# Fitting a nanobody to a strand and helix of a thioredoxin family protein

A protein surface where a β-strand lies beside a helix poses a mixed chemical problem. The strand offers backbone hydrogen bonds that demand precise geometry, while the surrounding side chains combine small hydrophobic patches with charges of both signs. A binder has to cover the former without stranding the latter. Here the target is a thioredoxin family protein from a Dependentiae bacterium, and the binder is a nanobody (VHH).

Every structure and binding effect described is a model prediction, and experiments might show something different.

Target sequence: MNFKTIALTFVLCSTSLLLAHPTYLTSVEKYNSLFNSSKPMITMYTSPSCGPCMQMKPDFYKASNTHTDISFCLVEINKPEMKDLTQRLQIQSIPTIILSCDGKIIARTRGRLTKRELEQEITQFKDALAQRSKKSQETTKKLVPSADKNVKKAPVVRK

Starting nanobody: QVQLQESGGGLVQAGGSLRLSCAASGRTSSIGIVGWFRQAPGKEREFVATVRLADDITVYADFVKGRFTLSRDNAKNMVYLQMNSLKPEDTAVYYCGADRTKEPLFLSRQYDYWGQGTQVTVSS

Predicted complex (target, then binder):
Amino acid sequence: MNFKTIALTFVLCSTSLLLAHPTYLTSVEKYNSLFNSSKPMITMYTSPSCGPCMQMKPDFYKASNTHTDISFCLVEINKPEMKDLTQRLQIQSIPTIILSCDGKIIARTRGRLTKRELEQEITQFKDALAQRSKKSQETTKKLVPSADKNVKKAPVVRK
Amino acid sequence: QVQLQESGGGLVQAGGSLRLSCAASGRTSSIGIVGWFRQAPGKEREFVATVRLADDITVYADFVKGRFTLSRDNAKNMVYLQMNSLKPEDTAVYYCGADRTKEPLFLSRQYDYWGQGTQVTVSS
């Protein structure tokens, strides 16, 4: 059956952990699919004529091989097919990094990142996602609840 | 255009608590994010915590490990950092930063507005 052949192809792809690399996005539809998925996504906005972008790319590629739980993507702002996206996101300078998950932007950083800064951003991004999974609303409630909530838990309870 | 003033620093023994305040004034309606950073002598300013003002989503640096809590009072344009279980390594000048962007910013160089800082000293 053709599906079993597809399964064999998938198994060969699973041996490619060392072959992971960023995906160039050339359509808004593909961007939207990844942006709205549950897999975390890091998108670098770039162009071939951007020196600081080219200096950052090797570290971006290395990070994609290390953090396989994240989709690393590249968008070239000089491509007309991506213009509506880059305008909507207000990409005003490059390189720009946008970190997103589940249809939400979690963080943004403008300008070239050093290797250390990029890894710090990725670490903090994962921490932010973990904090959201543990109900980020809990942090807000801890800060806002009335000061006498614990006092009310002292009243005598009747049978 | 936006002015920030930190307060609440001081000297405290290890294990103690402090609450830092960041008062914002001026064109505060343009601010989308507020962050706390700290800087020990000879070190780079490092991320502590940030809050997105639209929905109070907060992010903490890993070293915080639940010891610090961000809160705010929108009516007073105040952001607070409650610091518990303080350690000598928490000794630093603490800075409040703010920016117009509507997404969290983890790097200090991304923030446009800064207070003058408040000293926190934790004795062993």
């Amino acid at each position: 059956m053709n599906f079993k052949t597809i399964a064999l192809t998938f198994v060969l792809c699973s041996t490619s952990l060392l072959l992971a690399h960023p995906t160039y996005l050339t359509s808004v539809e593909k961007y939207n699919s990844l942006f709205n998925s549950s897999k975390p996504m890091i998108t670098m906005y770039t162009s071939p004529s951007c020196g600081p972008c080219m200096q950052m790319k090797p570290d971006f590629y290395k990070a994609s091989n290390t953090h396989t739980d994240i989709s690393f993507c590249l968008v070239e702002i000089n491509k007309p097919e991506m213009k509506d996206l880059t305008q909507r996101l207000q990409i005003q300078s490059i390189p720009t990094i946008i970190l997103s998950c589940d249809g939400k932007i979690i963080a943004r950083t403008r300008g070239r990142l050093t290797k250390r800064e990029l890894e710090q951003e990725i670490t903090q991004f994962k921490d932010a996602l973990a904090q959201r999974s543990k109900k980020s609303q809990e942090t807000t409630k801890k800060l806002v609840p009335s000061a006498d909530k614990n006092v009310k838990k002292a009243p005598v309870v009747r049978k | 255009q936006v002015q920030l003033q930190e307060s609440g620093g001081g000297l405290v023994q290890a294990g103690g608590s402090l609450r830092l305040s960041c008062a914002a004034s001026g064109r505060t309606s343009s601010i989308g994010i507020v962050g706390w950073f700290r800087q020990a002598p000879g070190k780079e300013r490092e991320f502590v915590a940030t809050v997105r003002l639209a929905d109070d989503i907060t992010v903490y640096a890993d070293f915080v490990k639940g010891r610090f809590t961000l809160s705010r009072d929108n009516a007073k344009n105040m952001v607070y950092l409650q610091m518990n279980s303080l350690k000598p390594e928490d000794t630093a000048v603490y800075y409040c930063g703010a920016d117009r962007t509507k997404e969290p910013l983890f790097l200090s160089r991304q923030y446009d507005y800064w207070g003058q800082g408040t000293q926190v000293t934790v004795s062993s």

Numbering is sequential along each chain and follows no antibody scheme. The site comprises the target's strand I105–R110, loop G111–L113 and helical residues from R116 to R132. The nanobody's CDR3 runs along the strand and reaches the helix, whose later turns meet CDR2 and the framework. In each round, a script mutates the best design so far, the incumbent, and the variant is compared with it.

## Round 1: V59Q and F106T

With V59Q and F106T, the nanobody underperforms badly in silico. In the incumbent, V59 of CDR2 rests on the target's A128, and F106 of CDR3 lies against the target's A107, E121 and Q124, spanning strand and helix. The variant cannot be placed reliably. Both mutations trade hydrophobic surface for polar groups, a plausible cost, but their shares cannot be separated.

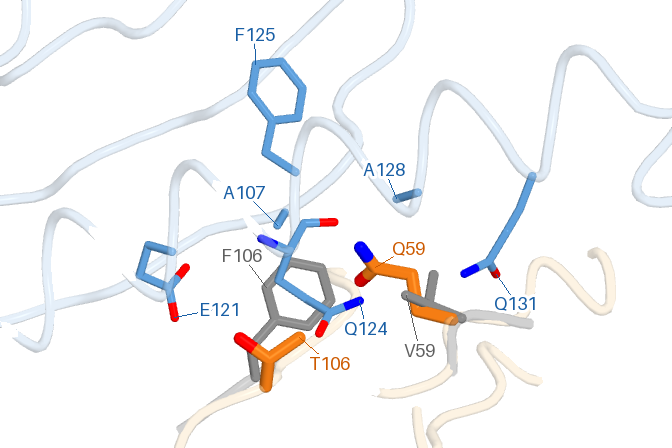
F106T and V59Q near target A107, E121, Q124 and A128, with the variant laid onto the earlier pose; old side chains are gray, new ones orange and target residues blue. Dashes in these pictures mark polar contacts in a single prediction; the text follows the consensus of the predictions, so the two can differ.

## Round 2: V59K

V59K alone is predicted to diminish binding. Lysine still touches the target's A128, as valine does, but finds no charged partner. An alanine methyl offers nothing to an ammonium group, and the nearby target R132 is also positive, so the charge is probably unwelcome.

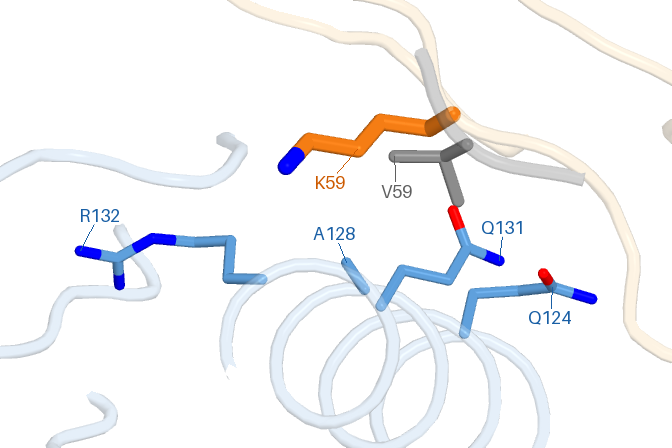
V59K beside target Q124, A128, Q131 and R132.

## Round 3: V59I and L107K

The pairing of V59I with L107K scores level with the incumbent, which stays. Isoleucine preserves the contact with the target's A128. In CDR3, L107 lies against the target's E117 and E121; lysine reaches L113 and E117 and forms a salt bridge with E121. That looks like sensible chemistry, but it brings no net gain, perhaps because an exposed ion pair barely repays the water it displaces.

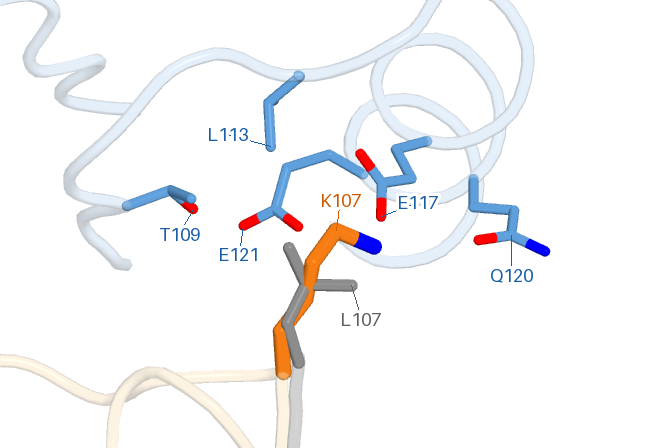
L107K among target L113, E117 and E121.

## Round 4: T58G and L107V

T58G together with L107V comes out far behind in the prediction. Position 58 in CDR2 only grazes the target's Q131, before and after. Valine at 107 loses the target's E117 and scarcely reaches E121. The pose shifts, and the nanobody's Y60 settles against the target's Q131. The shorter side chain may leave CDR3 poorly supported, though glycine could also loosen CDR2.

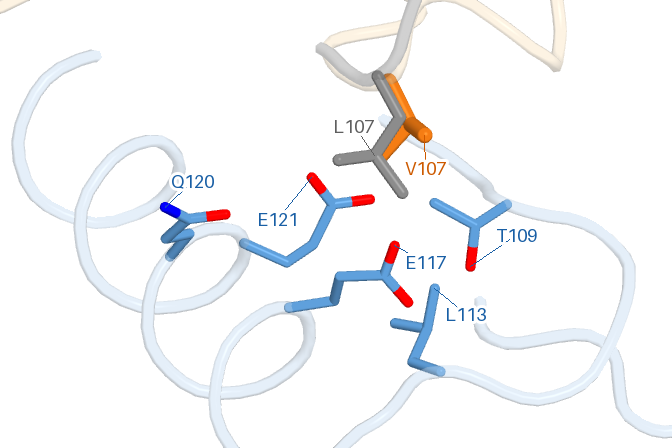
L107V facing target L113, E117 and E121.

## Round 5: R52Y

R52Y is expected to reduce affinity sharply. The original CDR2 arginine merely brushes the target's I105, yet with tyrosine the model finds no dependable binding mode. So slight a contact does not explain the result; R52 may help organize the nanobody's own loops.

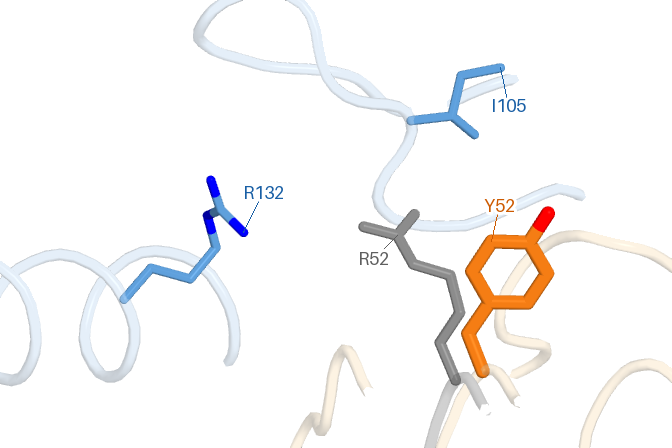
R52Y near target I105 and R132.

## Round 6: V59T, P104V and R109W

Combining V59T, P104V and R109W gives a variant that scores far below the incumbent. Besides V59 on the target's A128, this alters two well-connected CDR3 residues. P104 sits against the target's I106 and makes a backbone-to-backbone hydrogen bond with R108. The nanobody's R109 hydrogen-bonds to the backbone of the target's R112 and pairs with E117. No convincing complex remains. Tryptophan cannot reproduce that ion pair and valine lacks proline's rigidity, but any of the mutations could be responsible.

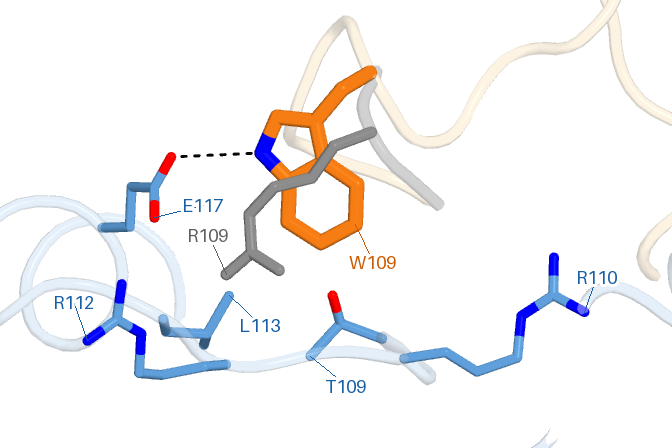
R109W near target R110, R112 and E117.

## Round 7: E103W and R109D

E103W plus R109D is predicted to diminish binding severely. The nanobody's E103 normally lies over the target's I105 and A107 and forms a salt bridge with R108. Tryptophan removes that charge, while aspartate at 109 would put an acid where arginine pairs with the target's E117. The pose becomes uncertain, consistent with losing charge complementarity at both ends of this CDR3 stretch.

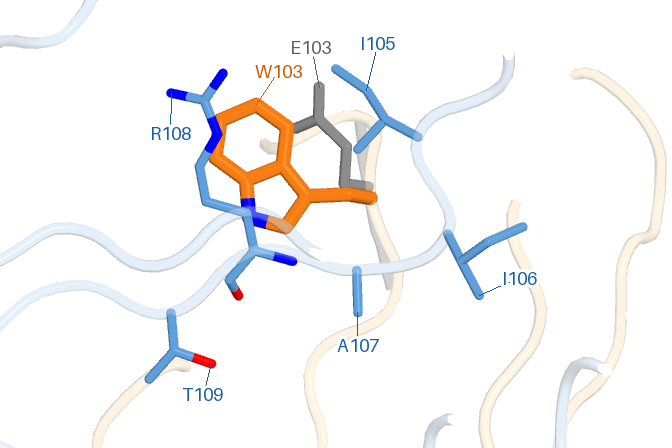
E103W by target I105, A107 and R108, with the variant laid onto the earlier pose.

## Round 8: D56N and F106M

The variant carrying D56N and F106M falls well behind in the prediction and has no trustworthy pose. D56 in CDR2 makes no lasting target contact, so suspicion falls on the loss of F106 from the target's A107, E121 and Q124. Methionine is hydrophobic but flexible, and this result and round 1 suggest that a broad, rigid ring matters. Neither round changes F106 alone, however.

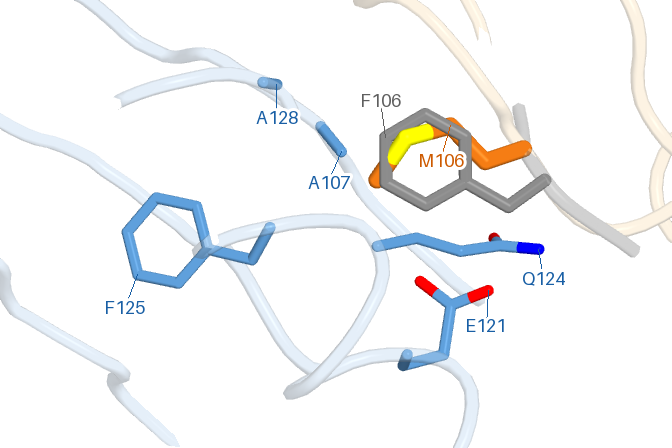
F106M near target A107, E121, Q124 and F125.

## Round 9: D56N, I57Y and R109W

D56N, I57Y and R109W together underperform by a wide margin in silico. The CDR2 positions contribute little direct contact: D56 has none that persists, and I57 just skims the target's R132. Again the complex cannot be modelled with confidence. Removing the nanobody's R109 from the target's R112 backbone and E117 is the likeliest cause, although D56N also appears in the previous round's loss.

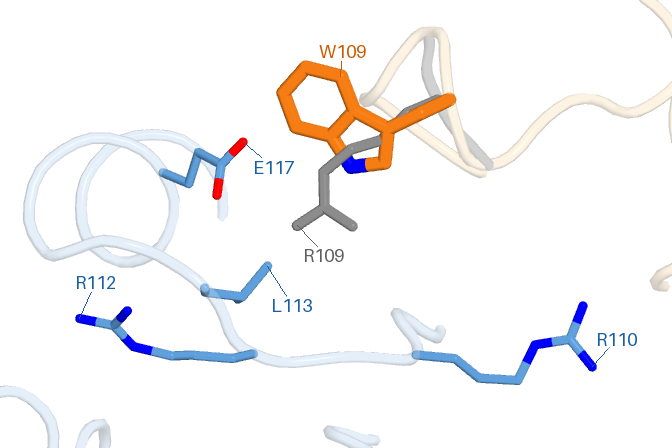
R109W by target R112 and E117, with the variant laid onto the earlier pose.

## Round 10: V59N, E103Y and R109Y

A large drop in affinity is expected from V59N, E103Y and R109Y. The tyrosines replace the nanobody's charged partners for the target's R108 and E117, and asparagine presents an amide to the target's A128. The model settles on no clear arrangement. As in round 7, aromatic bulk appears to be a poor exchange for matched charges.

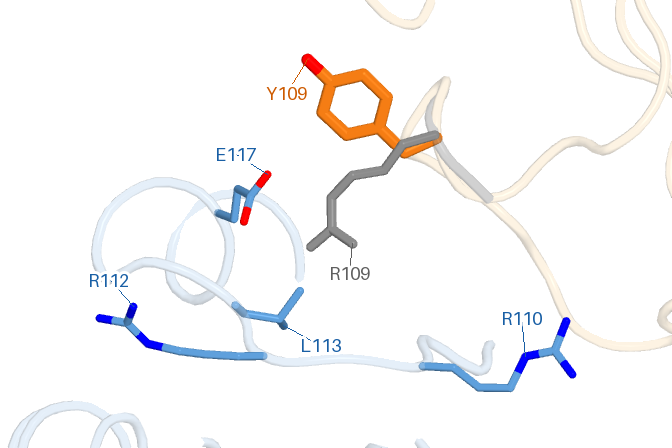
R109Y by target R112 and E117, with the variant laid onto the earlier pose.

## Round 11: I57H

I57H outperforms the incumbent in silico and replaces it. Where isoleucine skims the target's R132, histidine lightly touches both R132 and I106. Elsewhere, the nanobody's T101 gains a hydrogen bond to the target's R110, and its L107 loses contact with the target's E121. A small polar ring may suit this exposed edge, but such faint local contacts hardly account for the gain.

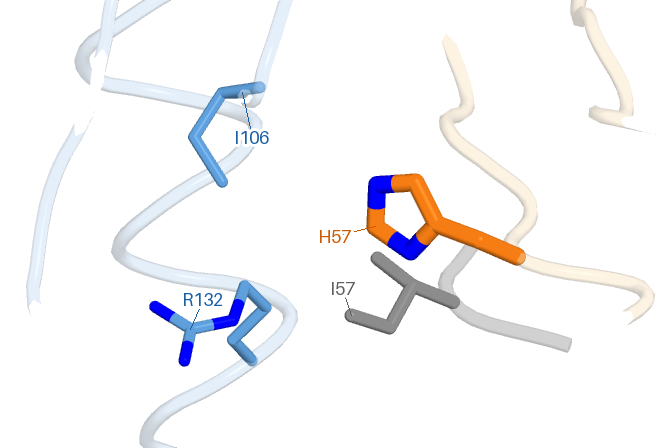
I57H near target I106 and R132.

## Round 12: L107R and Q110N

Adding L107R and Q110N is predicted to boost binding, and both are carried forward. Leucine at 107 now touches only the target's E117. Arginine lies along the target's T109, L113, E117 and E121, forming a salt bridge with E117 and a hydrogen bond with Q120. Asparagine at 110 keeps glutamine's backbone-mediated hydrogen bonds to the target's R110, and its packing moves from the target's T109 to R110.

Arginine's reach and broad guanidinium may achieve what lysine does not in round 3, though the accompanying mutations differ and the credit cannot be divided.

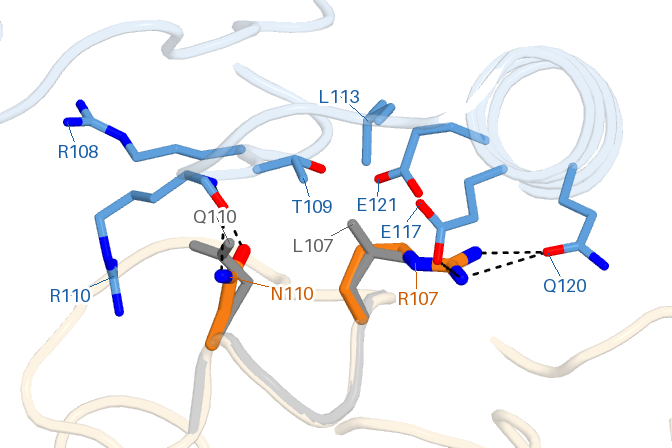
L107R and Q110N with target T109, R110, L113, E117, Q120 and E121, the old binder laid onto the new pose.

## Round 13: E103D, N110D and D112A

With E103D, N110D and D112A, the design comes out ahead in the prediction and becomes the incumbent. Aspartate at 103 retains the contact with the target's I105 and the salt bridge to R108, and now also packs against R108. Aspartate at 110 keeps the hydrogen bonds to the target's R110, adds a salt bridge to it, and both touches and hydrogen-bonds to the target's T109. The nanobody's position 112 has no stable target contact in either form.

There are losses too: the nanobody's D99 and T101 give up their bonds to the target's R110, and its R107 releases the target's Q120. D110 seems to take over as the arginine's partner, a plausible but unisolated source of the gain.

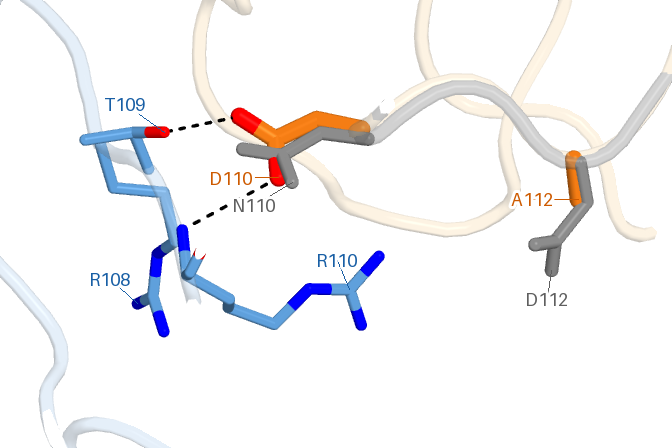
N110D and D112A near target R108, T109 and R110.

## Round 14: V59F, D99N and R109H

V59F, D99N and R109H yield a design scoring far below the incumbent, with no reliable placement. By now the nanobody's R109 hydrogen-bonds to the backbone of the target's R110, G111 and R112, a span that histidine is probably too short to cover. Phenylalanine might also crowd the target's A128. The nanobody's D99 only grazes the target's R110, though its charge could still matter.

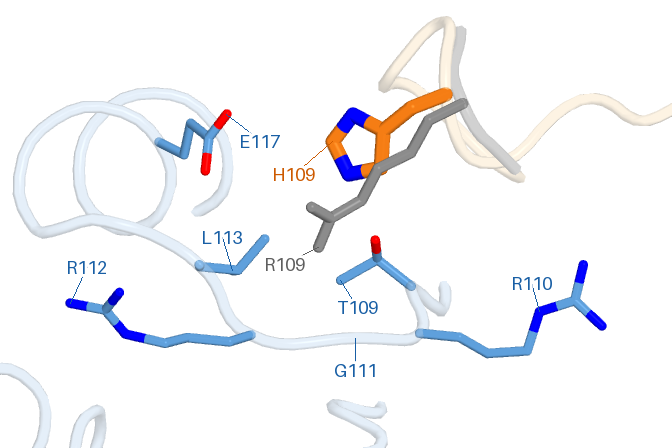
R109H by target R110, G111 and R112, with the variant laid onto the earlier pose.

## Round 15: V59Q and P104Q

V59Q with P104Q is expected to reduce affinity greatly. Yet Q59 still meets the target's A128, and Q104 keeps proline's contacts with the target's I106 and A107 and its backbone bond to R108. The nanobody's H57 even gains a hydrogen bond to the target's R132, and its T101 a contact with the target's R108. The contacts do not explain the loss. Greater loop flexibility and polar amides against nonpolar surface are both possibilities.

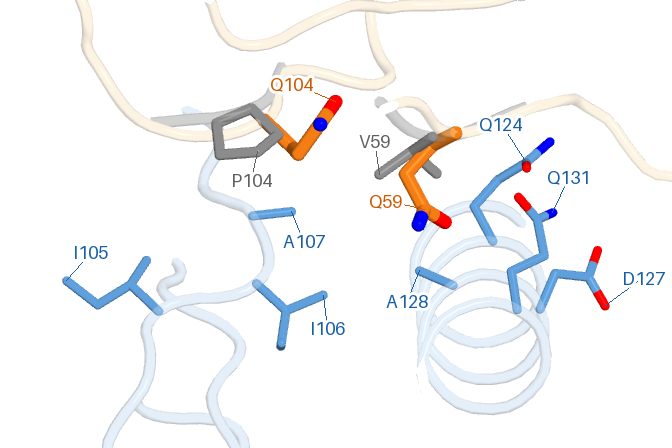
P104Q and V59Q with target I106, A107 and A128.

## Round 16: V59L

V59L leaves predicted binding essentially unchanged, and the incumbent stands. Leucine keeps the contact with the target's A128 and extends to Q131. Taken with isoleucine in round 3, this suggests that the spot accepts aliphatic side chains without rewarding extra size.

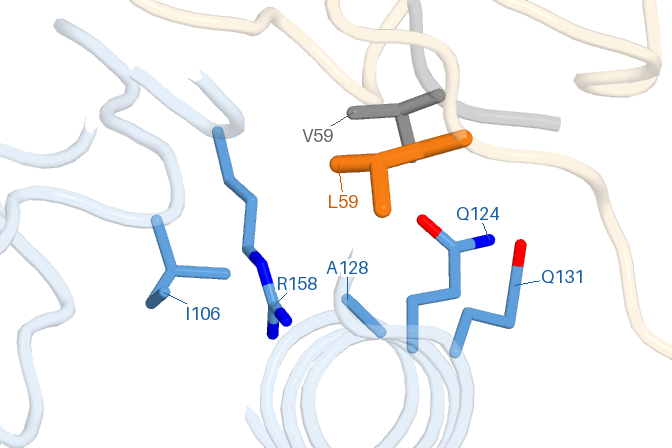
V59L beside target A128 and Q131.

## What this target wants

The best design is that of round 13, carrying I57H, E103D, L107R, Q110D and D112A. It scores far above the starting nanobody, and its modelled interface is confident.

Final nanobody: QVQLQESGGGLVQAGGSLRLSCAASGRTSSIGIVGWFRQAPGKEREFVATVRLADDHTVYADFVKGRFTLSRDNAKNMVYLQMNSLKPEDTAVYYCGADRTKDPLFRSRDYAYWGQGTQVTVSS

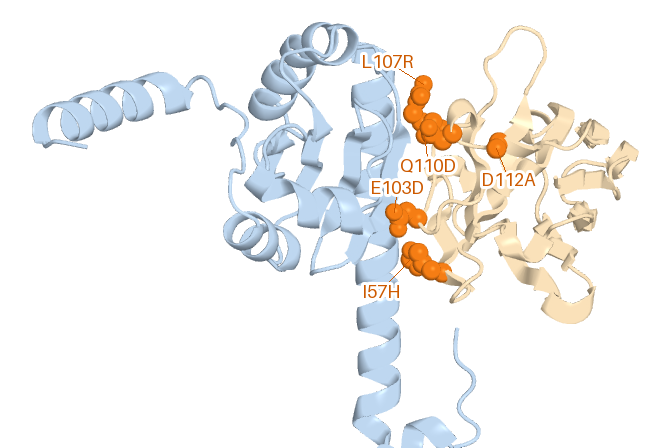
The whole final complex, with the target pale blue, the nanobody pale orange and side chains that differ from the start as orange spheres.

The predictions favor a CDR3 that follows the target's strand and answers its charges. Short acids at nanobody positions 103 and 110 pair with the target's R108 and R110. Between them, the nanobody's P104 makes a backbone bond to the strand, and its F106 bridges the target's A107 and helix. Arginine suits nanobody position 107, reaching across the target's L113 to E117, and position 109, where it engages the backbone of target residues 110–112.

Outside CDR3, the predictions favor histidine at 57 beside the target's R132, a modest aliphatic residue at 59 over the target's A128, and the original R52. The framework contributes as well: E44 pairs with the target's R116, F47 rests on the target's Q124, and the backbone of Y60 bonds to the target's Q124 and Q131. The nanobody's D62 remains near the target's like-charged D127, an untested mismatch.

The clearest things to avoid are tyrosine at nanobody position 52 and lysine at 59, each unfavorable on its own. Replacing P104, F106 or R109, putting an aromatic at 103, or shortening 107 also accompanies large predicted losses, though always alongside other mutations.